# Side-chain swaps in a nanobody against an Enterococcus head-tail adaptor protein

The target is the head-tail adaptor protein from Enterococcus.

Target sequence: MAISRTGKLNKRLEFLVKKKVGTGPNGTDKFEYVPEFKSWFAYKQKLINQIVEENGGVLENTQTIILRQHQKKQPQLDWLVRINGIKYSIVKMNPDINPNGFLVIFIKAVA

Starting nanobody (VHH) sequence: EVQLVESGGGLVQPGGSLRLSCAASGFTFKYYGMSWVRQAPGKGLEWIGRIDYDGDTDYNPSLKSLVTISRDNSKNTLYLQMNSLRAEDTATYYCARESLEKPYYPAIWGQGTTVTVSS

Modelled complex:
Amino acid sequence: MAISRTGKLNKRLEFLVKKKVGTGPNGTDKFEYVPEFKSWFAYKQKLINQIVEENGGVLENTQTIILRQHQKKQPQLDWLVRINGIKYSIVKMNPDINPNGFLVIFIKAVA
Amino acid sequence: EVQLVESGGGLVQPGGSLRLSCAASGFTFKYYGMSWVRQAPGKGLEWIGRIDYDGDTDYNPSLKSLVTISRDNSKNTLYLQMNSLRAEDTATYYCARESLEKPYYPAIWGQGTTVTVSS
């Protein structure tokens, strides 16, 4: 068995996916982000050279989180991540080539 | 229209058991966390517990050994099983739908069902 560092990945997030949740008064479909599944994660600090390299780019002001590579479903860029009630958009995902590795996700708070 | 209708309340003797039901309609039940809350006569609201969309439960620690929350998504129904009932469990019991934005926070409430525990 791979030694899982459950203490390392000790924070909880939810993946949210846009799905039909009902019909409005006019009979049109009503869509909302609903929870898809929960996962354990940890924050990864960015190095100073990464912050400099990201300035002005798409990763500027993003937070980095690490999850296990194996997830209930493969996360998609159009999903949201919710941590402690706060929603984040997914800017980029870097899966590891090693299937027992870590999935790195760059997130940005939804304004 | 979103509706939550509790049922199964009534008079029960101390030491007895009771299962309450909450029938949900007007929304896609399987996506929402659901809560049970009670209010004894003349008292404030007391949170009993909740069940998340995926079946994970959390309970008021003082009630955890006495209650079990479950859901049947095929029947759009939330359940509360209560065991070893005492007079202090006399209350109106409400089911509630949590908002998608703030889990653990009941947003839409039923009208309640009354449980009376007396000898």

Every structure and every verdict on binding here comes from computation, with no experimental measurement behind it.

## 1. Leu100Pro

Leu100Pro, in the nanobody's CDR3 (numbering is sequential along each chain), is predicted to weaken binding. The leucine rests against target Glu32, and its backbone hydrogen-bonds to target Arg82. With proline, the nanobody cannot be placed reliably on the target. Proline both restricts the backbone and shortens the side chain's reach, and either could be responsible.

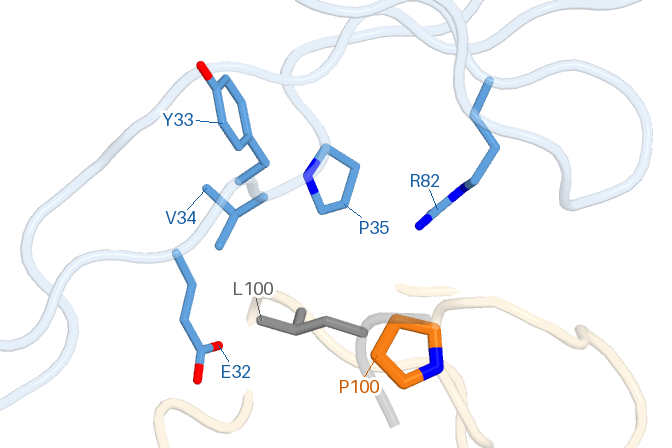
Leu100Pro, with the old side chain in gray, the new one in orange, and target Glu32, Tyr33, Val34, Pro35 and Arg82 in blue. In every panel, a dashed line is a polar contact in that particular model; the discussion ignores those that don't recur across predictions.

## 2. Leu100Tyr

With Leu100Tyr, predicted affinity decreases relative to the parent sequence. This mutant has no well-defined binding mode in which to look for the contacts with target Glu32 and Arg82. Tyrosine leaves the backbone chemistry intact, so I suspect that its long, flat ring suits the space less well than leucine's compact branch.

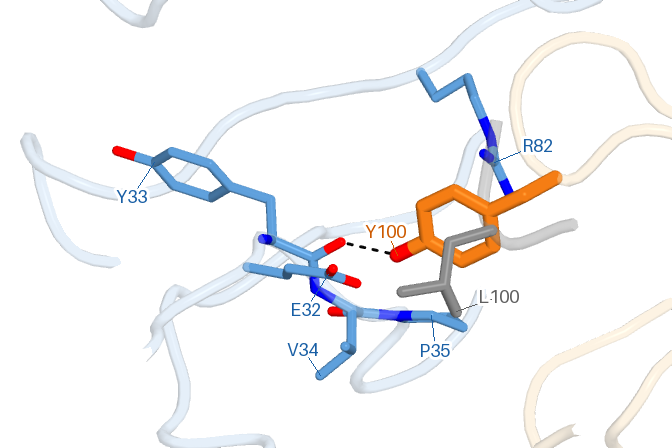
Leu100Tyr beside target Glu32, Tyr33, Val34, Pro35 and Arg82.

## 3. Tyr104Gly

The Tyr104Gly mutant, further along CDR3, outperforms the parent sequence in silico. Neither residue makes a consistent contact with the target, so contacts do not explain the gain. Glycine might let the loop settle more comfortably, though that is conjecture. The swap is carried forward.

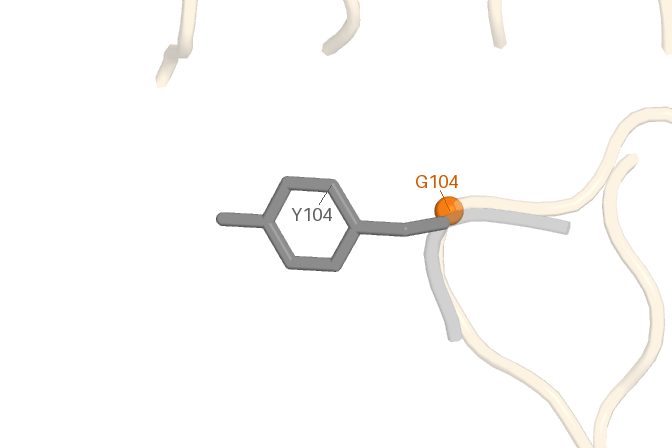
Tyr104Gly, with no target residue near enough to be drawn.

## 4. Tyr53Thr

Tyr53Thr in CDR2 is expected to weaken binding compared with the new parent sequence. The tyrosine lies against target Pro35 and Lys38, whereas the threonine mutant finds no convincing orientation. A proline ring and a lysine's methylene chain are good partners for an aromatic face, and threonine is probably too small to cover them.

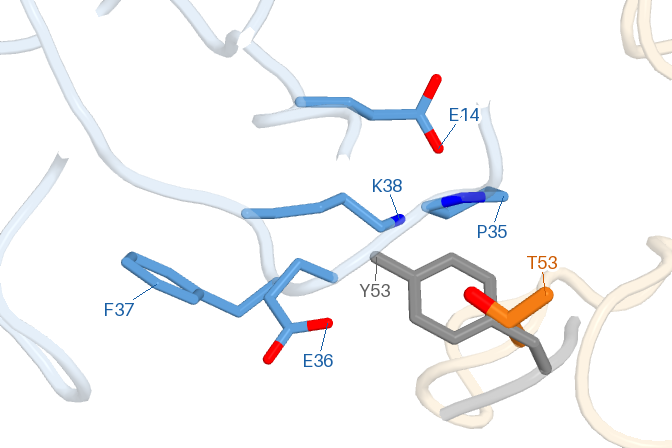
Tyr53Thr with target Glu14, Pro35, Glu36, Phe37 and Lys38.

## 5. Leu100Ser

Back in CDR3, Leu100Ser decreases predicted affinity sharply. Where the parent sequence has leucine against target Glu32 and a backbone bond to target Arg82, the mutant gives no dependable complex. Serine could in principle make the same backbone bond, which suggests that the nonpolar side chain itself matters.

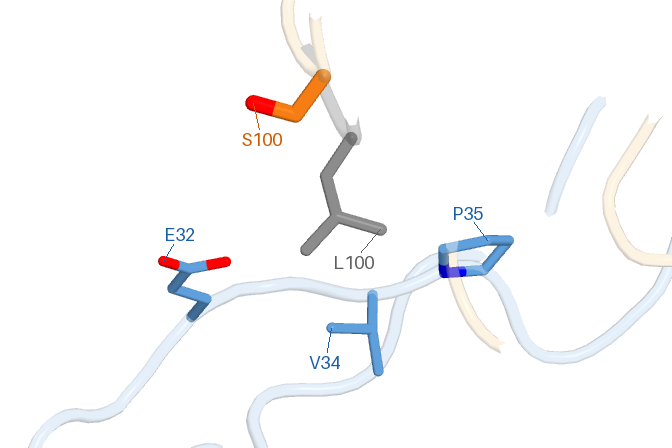
Leu100Ser near target Glu32, Val34 and Pro35.

## 6. Tyr53Ile

Tyr53Ile underperforms in silico by a wide margin. The docking becomes uncertain, with no identifiable replacement for the ring's contact with target Pro35 and Lys38. Hydrophobicity alone seems insufficient at this CDR2 position: isoleucine, like threonine, branches close to the backbone and offers no flat face.

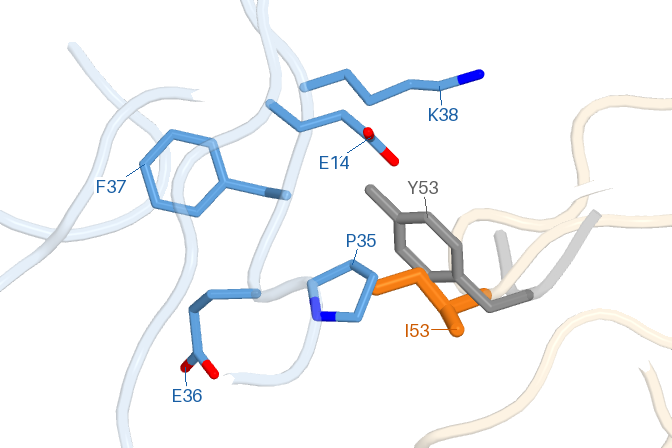
Tyr53Ile alongside target Glu14, Pro35, Glu36, Phe37 and Lys38.

## 7. Lys30Ser

Lys30Ser, in CDR1, is predicted to strengthen binding greatly. Neither lysine nor serine engages the target persistently, so no direct contact accounts for this. The target site is rich in lysines, including Lys19 and Lys20, and removing a positive charge from the nanobody may ease longer-range repulsion. The parent sequence is now Lys30Ser+Tyr104Gly.

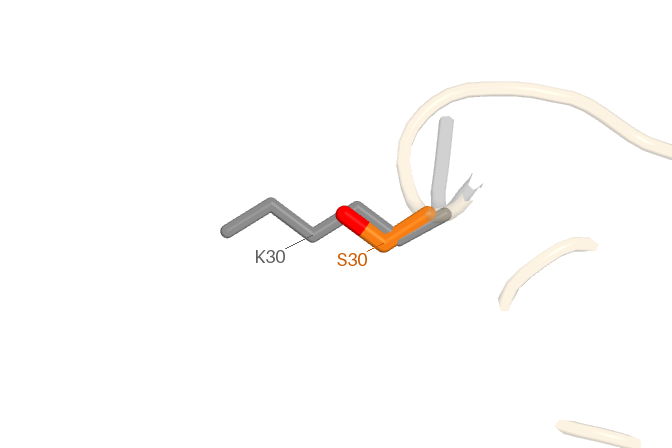
Lys30Ser, where no target residue lies within drawing range.

## 8. Tyr31Leu

Next door, Tyr31Leu brings a large decrease in predicted affinity. The tyrosine covers a patch formed by target Lys19, Val21 and Val34, and with leucine the nanobody's position is unresolved. Two valines and a lysine stem make a largely nonpolar surface, so I would blame leucine's shape and reach before its chemistry.

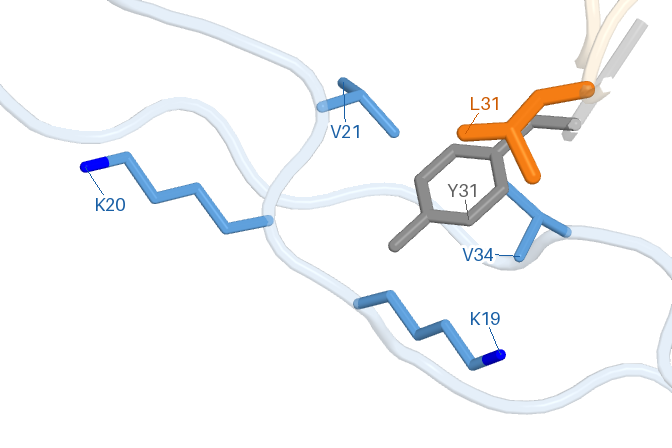
Tyr31Leu with target Lys19, Lys20, Val21 and Val34.

## 9. Leu100Gly

Leu100Gly is modelled to weaken binding severely. No side chain remains to meet target Glu32, and the complex is too uncertain to tell whether the bond to target Arg82 survives. Taken with proline, tyrosine and serine, this suggests that the position prefers a medium-sized aliphatic group.

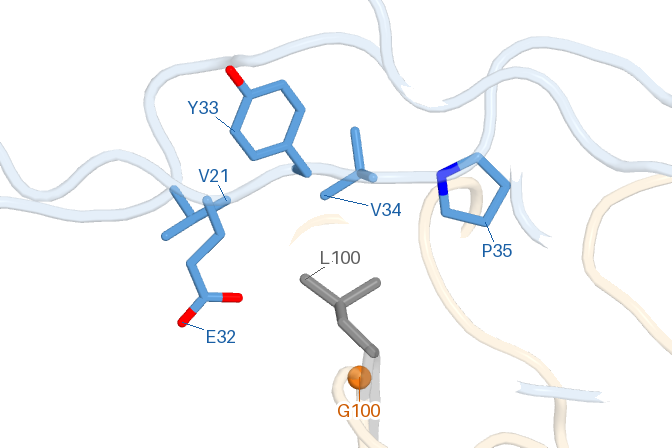
Leu100Gly among target Val21, Glu32, Tyr33, Val34 and Pro35.

## 10. Asp54Arg

Asp54Arg reverses a charge in CDR2, and predicted affinity falls steeply. The aspartate forms a salt bridge with target Lys38, as do the nanobody's Asp52 and Asp56. The mutant yields no trustworthy arrangement, plausibly because arginine turns an attraction to that lysine into a repulsion.

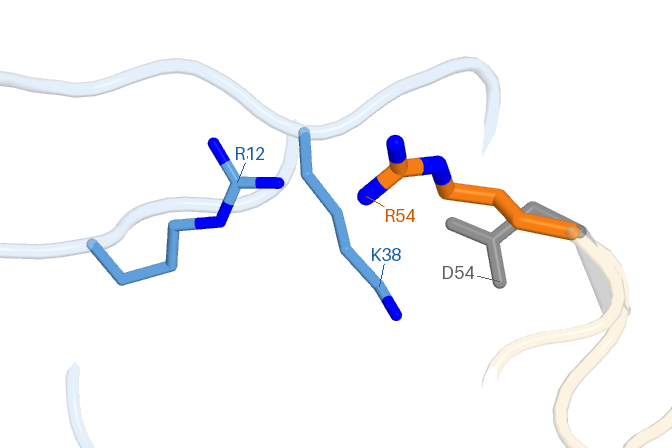
Asp54Arg, overlaid on the parent sequence's pose, with target Arg12 and Lys38.

## 11. Tyr53Glu

The Tyr53Glu mutant underperforms heavily in silico. Glutamate could conceivably pair with target Lys38, yet no clear binding geometry emerges. It gives up the ring that meets target Pro35 and Lys38, and it adds negative charge to an already acidic loop, which may compound the loss.

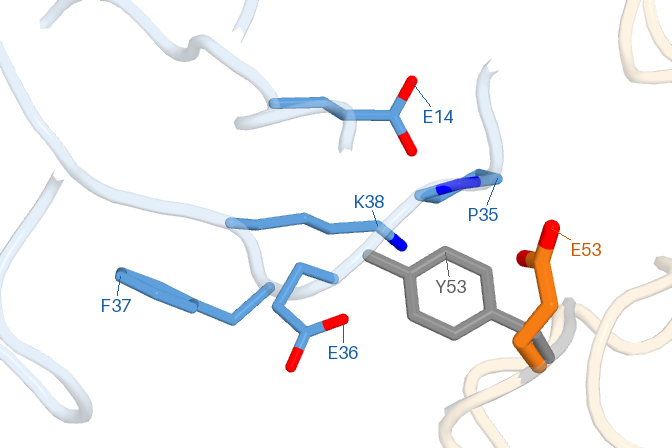
Tyr53Glu, superposed on the parent sequence's pose, with target Glu14, Pro35, Glu36, Phe37 and Lys38.

## 12. Tyr31Phe

Tyr31Phe leaves predicted affinity essentially unchanged. Phenylalanine sits on target Lys19, Val21 and Val34 just as tyrosine does. Set beside the leucine result, this implies that the ring does the work and the hydroxyl is dispensable. The parent sequence keeps its tyrosine.

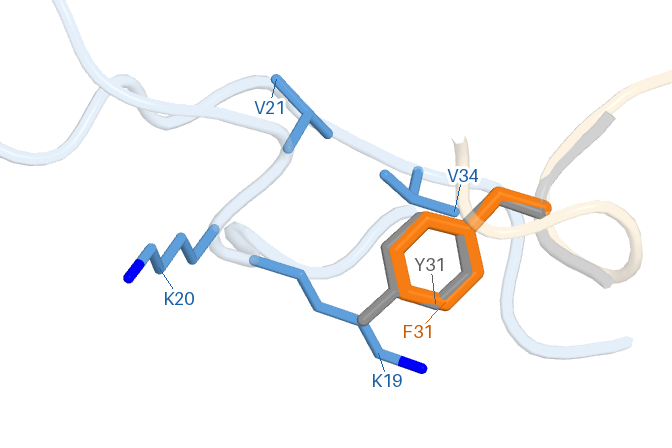
Tyr31Phe beside target Lys19, Lys20, Val21 and Val34.

## 13. Glu101Gln

In CDR3, Glu101Gln performs about as well as the parent sequence in silico. Glutamate forms a salt bridge with target Lys87 but also sits near the negative charge of target Glu32. Glutamine reaches the same lysine through a hydrogen bond, so the lost attraction and the relieved repulsion may roughly cancel. The swap is not retained.

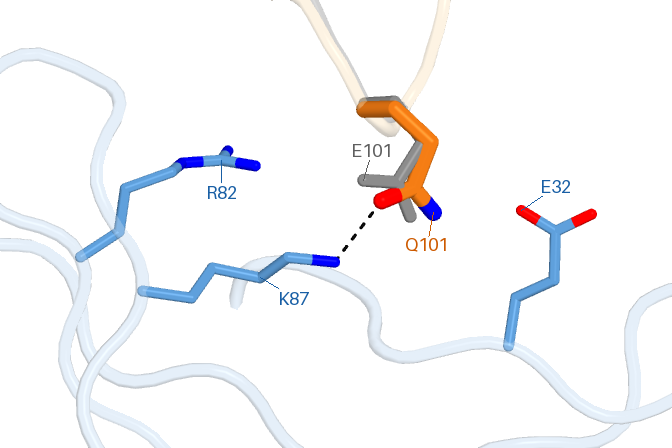
Glu101Gln with target Glu32, Arg82 and Lys87.

## 14. Tyr53Asp

Tyr53Asp is predicted to weaken binding drastically. As with glutamate, the nanobody has no settled placement once the ring against target Pro35 and Lys38 is gone. Acids of both lengths fare poorly, so a possible charge pair is apparently no substitute for aromatic surface here.

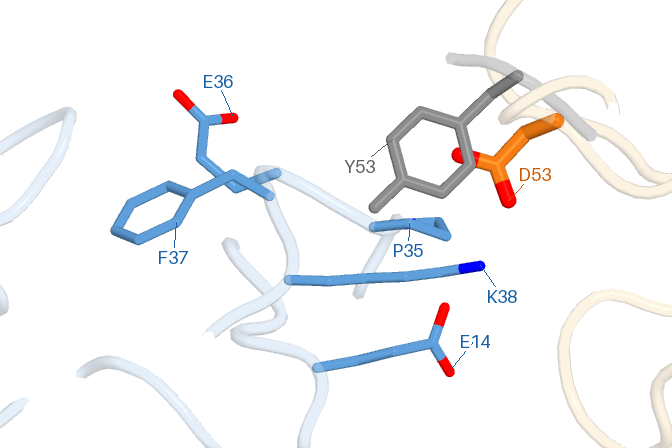
Tyr53Asp near target Glu14, Pro35, Glu36, Phe37 and Lys38.

## 15. Tyr32Asn

With Tyr32Asn in the nanobody's CDR1, predicted affinity decreases greatly. The tyrosine only grazes target Val21, and asparagine makes no lasting contact, a difference that seems too small to explain the result. The ring may help brace the nanobody's own loops, though the target contacts cannot establish that.

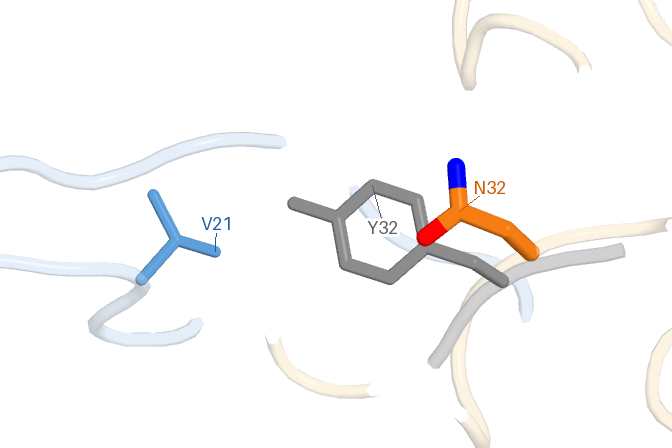
Tyr32Asn and target Val21.

## 16. Tyr53Phe

Tyr53Phe increases predicted affinity. Phenylalanine preserves the contacts with target Pro35 and Lys38 and also meets target Glu36 and Phe37 between them. My reading is that the ring, freed of its hydroxyl, lies more snugly along this strand, which fits the losses with every nonaromatic replacement tried. The swap joins Lys30Ser+Tyr104Gly in the parent sequence.

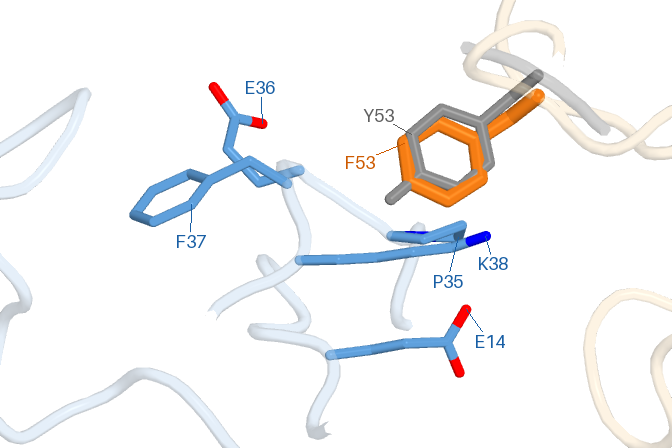
Tyr53Phe alongside target Glu14, Pro35, Glu36, Phe37 and Lys38.

## 17. Asp52Tyr

The CDR2 mutant Asp52Tyr underperforms the updated parent sequence in silico. Aspartate forms a salt bridge with target Lys38 while lying close to the similarly charged target Glu14. Tyrosine removes that repulsion and leans on the lysine, but it cannot form the ion pair. The salt bridge appears to be worth more than both compensations.

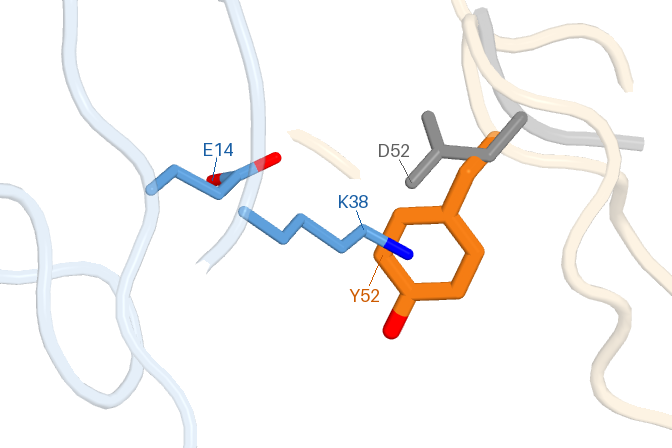
Asp52Tyr with target Glu14 and Lys38.

## 18. Asp56Trp

Asp56Trp, in the same loop, is computed to weaken binding. The aspartate's salt bridge to target Lys38 gives way to a glancing contact from the indole. As at position 52, a large aromatic group seems a poor exchange for a carboxylate that complements the lysine's charge.

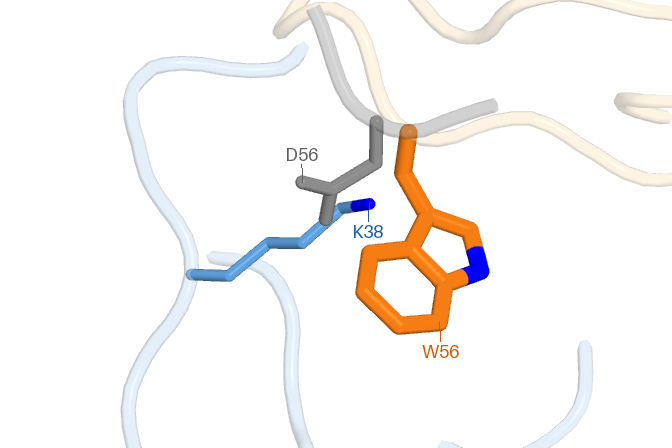
Asp56Trp beside target Lys38.

## 19. Tyr31Leu

Tyr31Leu, now made in the parent sequence carrying Phe53, again decreases predicted affinity sharply. This time the complex can be interpreted: leucine holds on to target Val34 but loses target Lys19 and Val21. That supports the idea that it takes a broad ring, from tyrosine or phenylalanine, to span this patch.

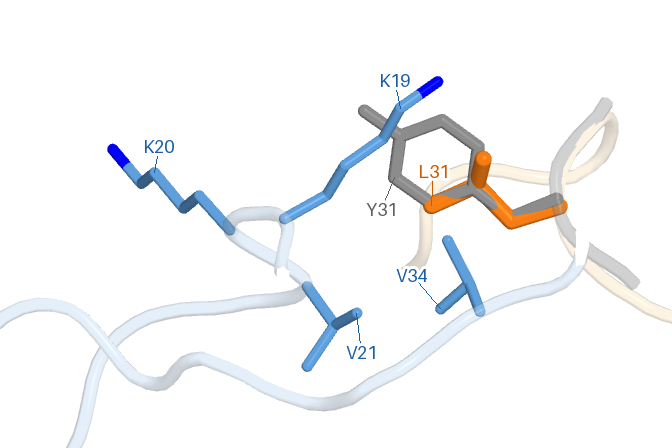
Tyr31Leu near target Lys19, Lys20, Val21 and Val34.

## The resulting design and what the target favors

The best design is Lys30Ser+Tyr53Phe+Tyr104Gly. It far outperforms the starting nanobody in silico, although confidence in its modelled interface is only moderate.

Final sequence: EVQLVESGGGLVQPGGSLRLSCAASGFTFSYYGMSWVRQAPGKGLEWIGRIDFDGDTDYNPSLKSLVTISRDNSKNTLYLQMNSLRAEDTATYYCARESLEKPGYPAIWGQGTTVTVSS

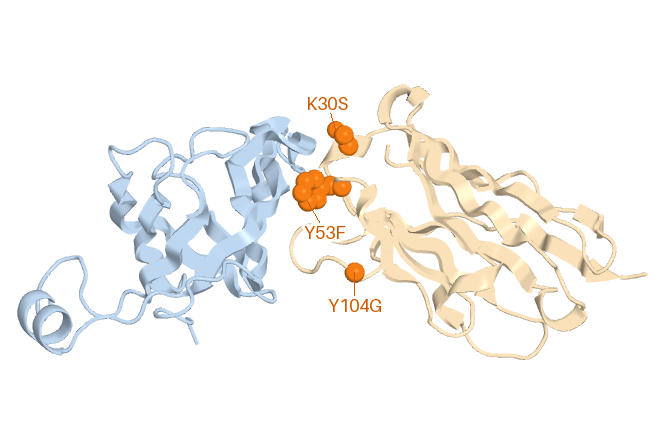
The whole final complex, with the target in pale blue, the nanobody in pale orange and the side chains that differ from the start as orange spheres.

The predictions favor aromatic rings at nanobody positions 31 and 53, laid against the target's strands. At 31, tyrosine and phenylalanine serve about equally over target Lys19, Val21 and Val34. At 53, phenylalanine is the best residue tried, running from target Pro35 to Lys38. Around that ring, the models favor keeping Asp52, Asp54 and Asp56, so that target Lys38 receives both nonpolar contact and complementary charge.

In CDR3, leucine is preferred at position 100, with its side chain against target Glu32 and its backbone bonded to target Arg82. Position 101 accepts glutamate or glutamine as a partner for target Lys87. The nanobody's Pro103 also rests on target Arg82, but its importance is untested. Outside the direct contacts, serine is favored over lysine at 30 and glycine over tyrosine at 104, for reasons that remain uncertain.

The predictions argue against nonaromatic residues at nanobody positions 31 and 53, against trading the CDR2 aspartates for bulky or positive side chains, and against tiny, backbone-restricting or aromatic residues at 100. They also favor keeping the nanobody's Tyr32, a reminder that a residue with little target contact is not necessarily free to change.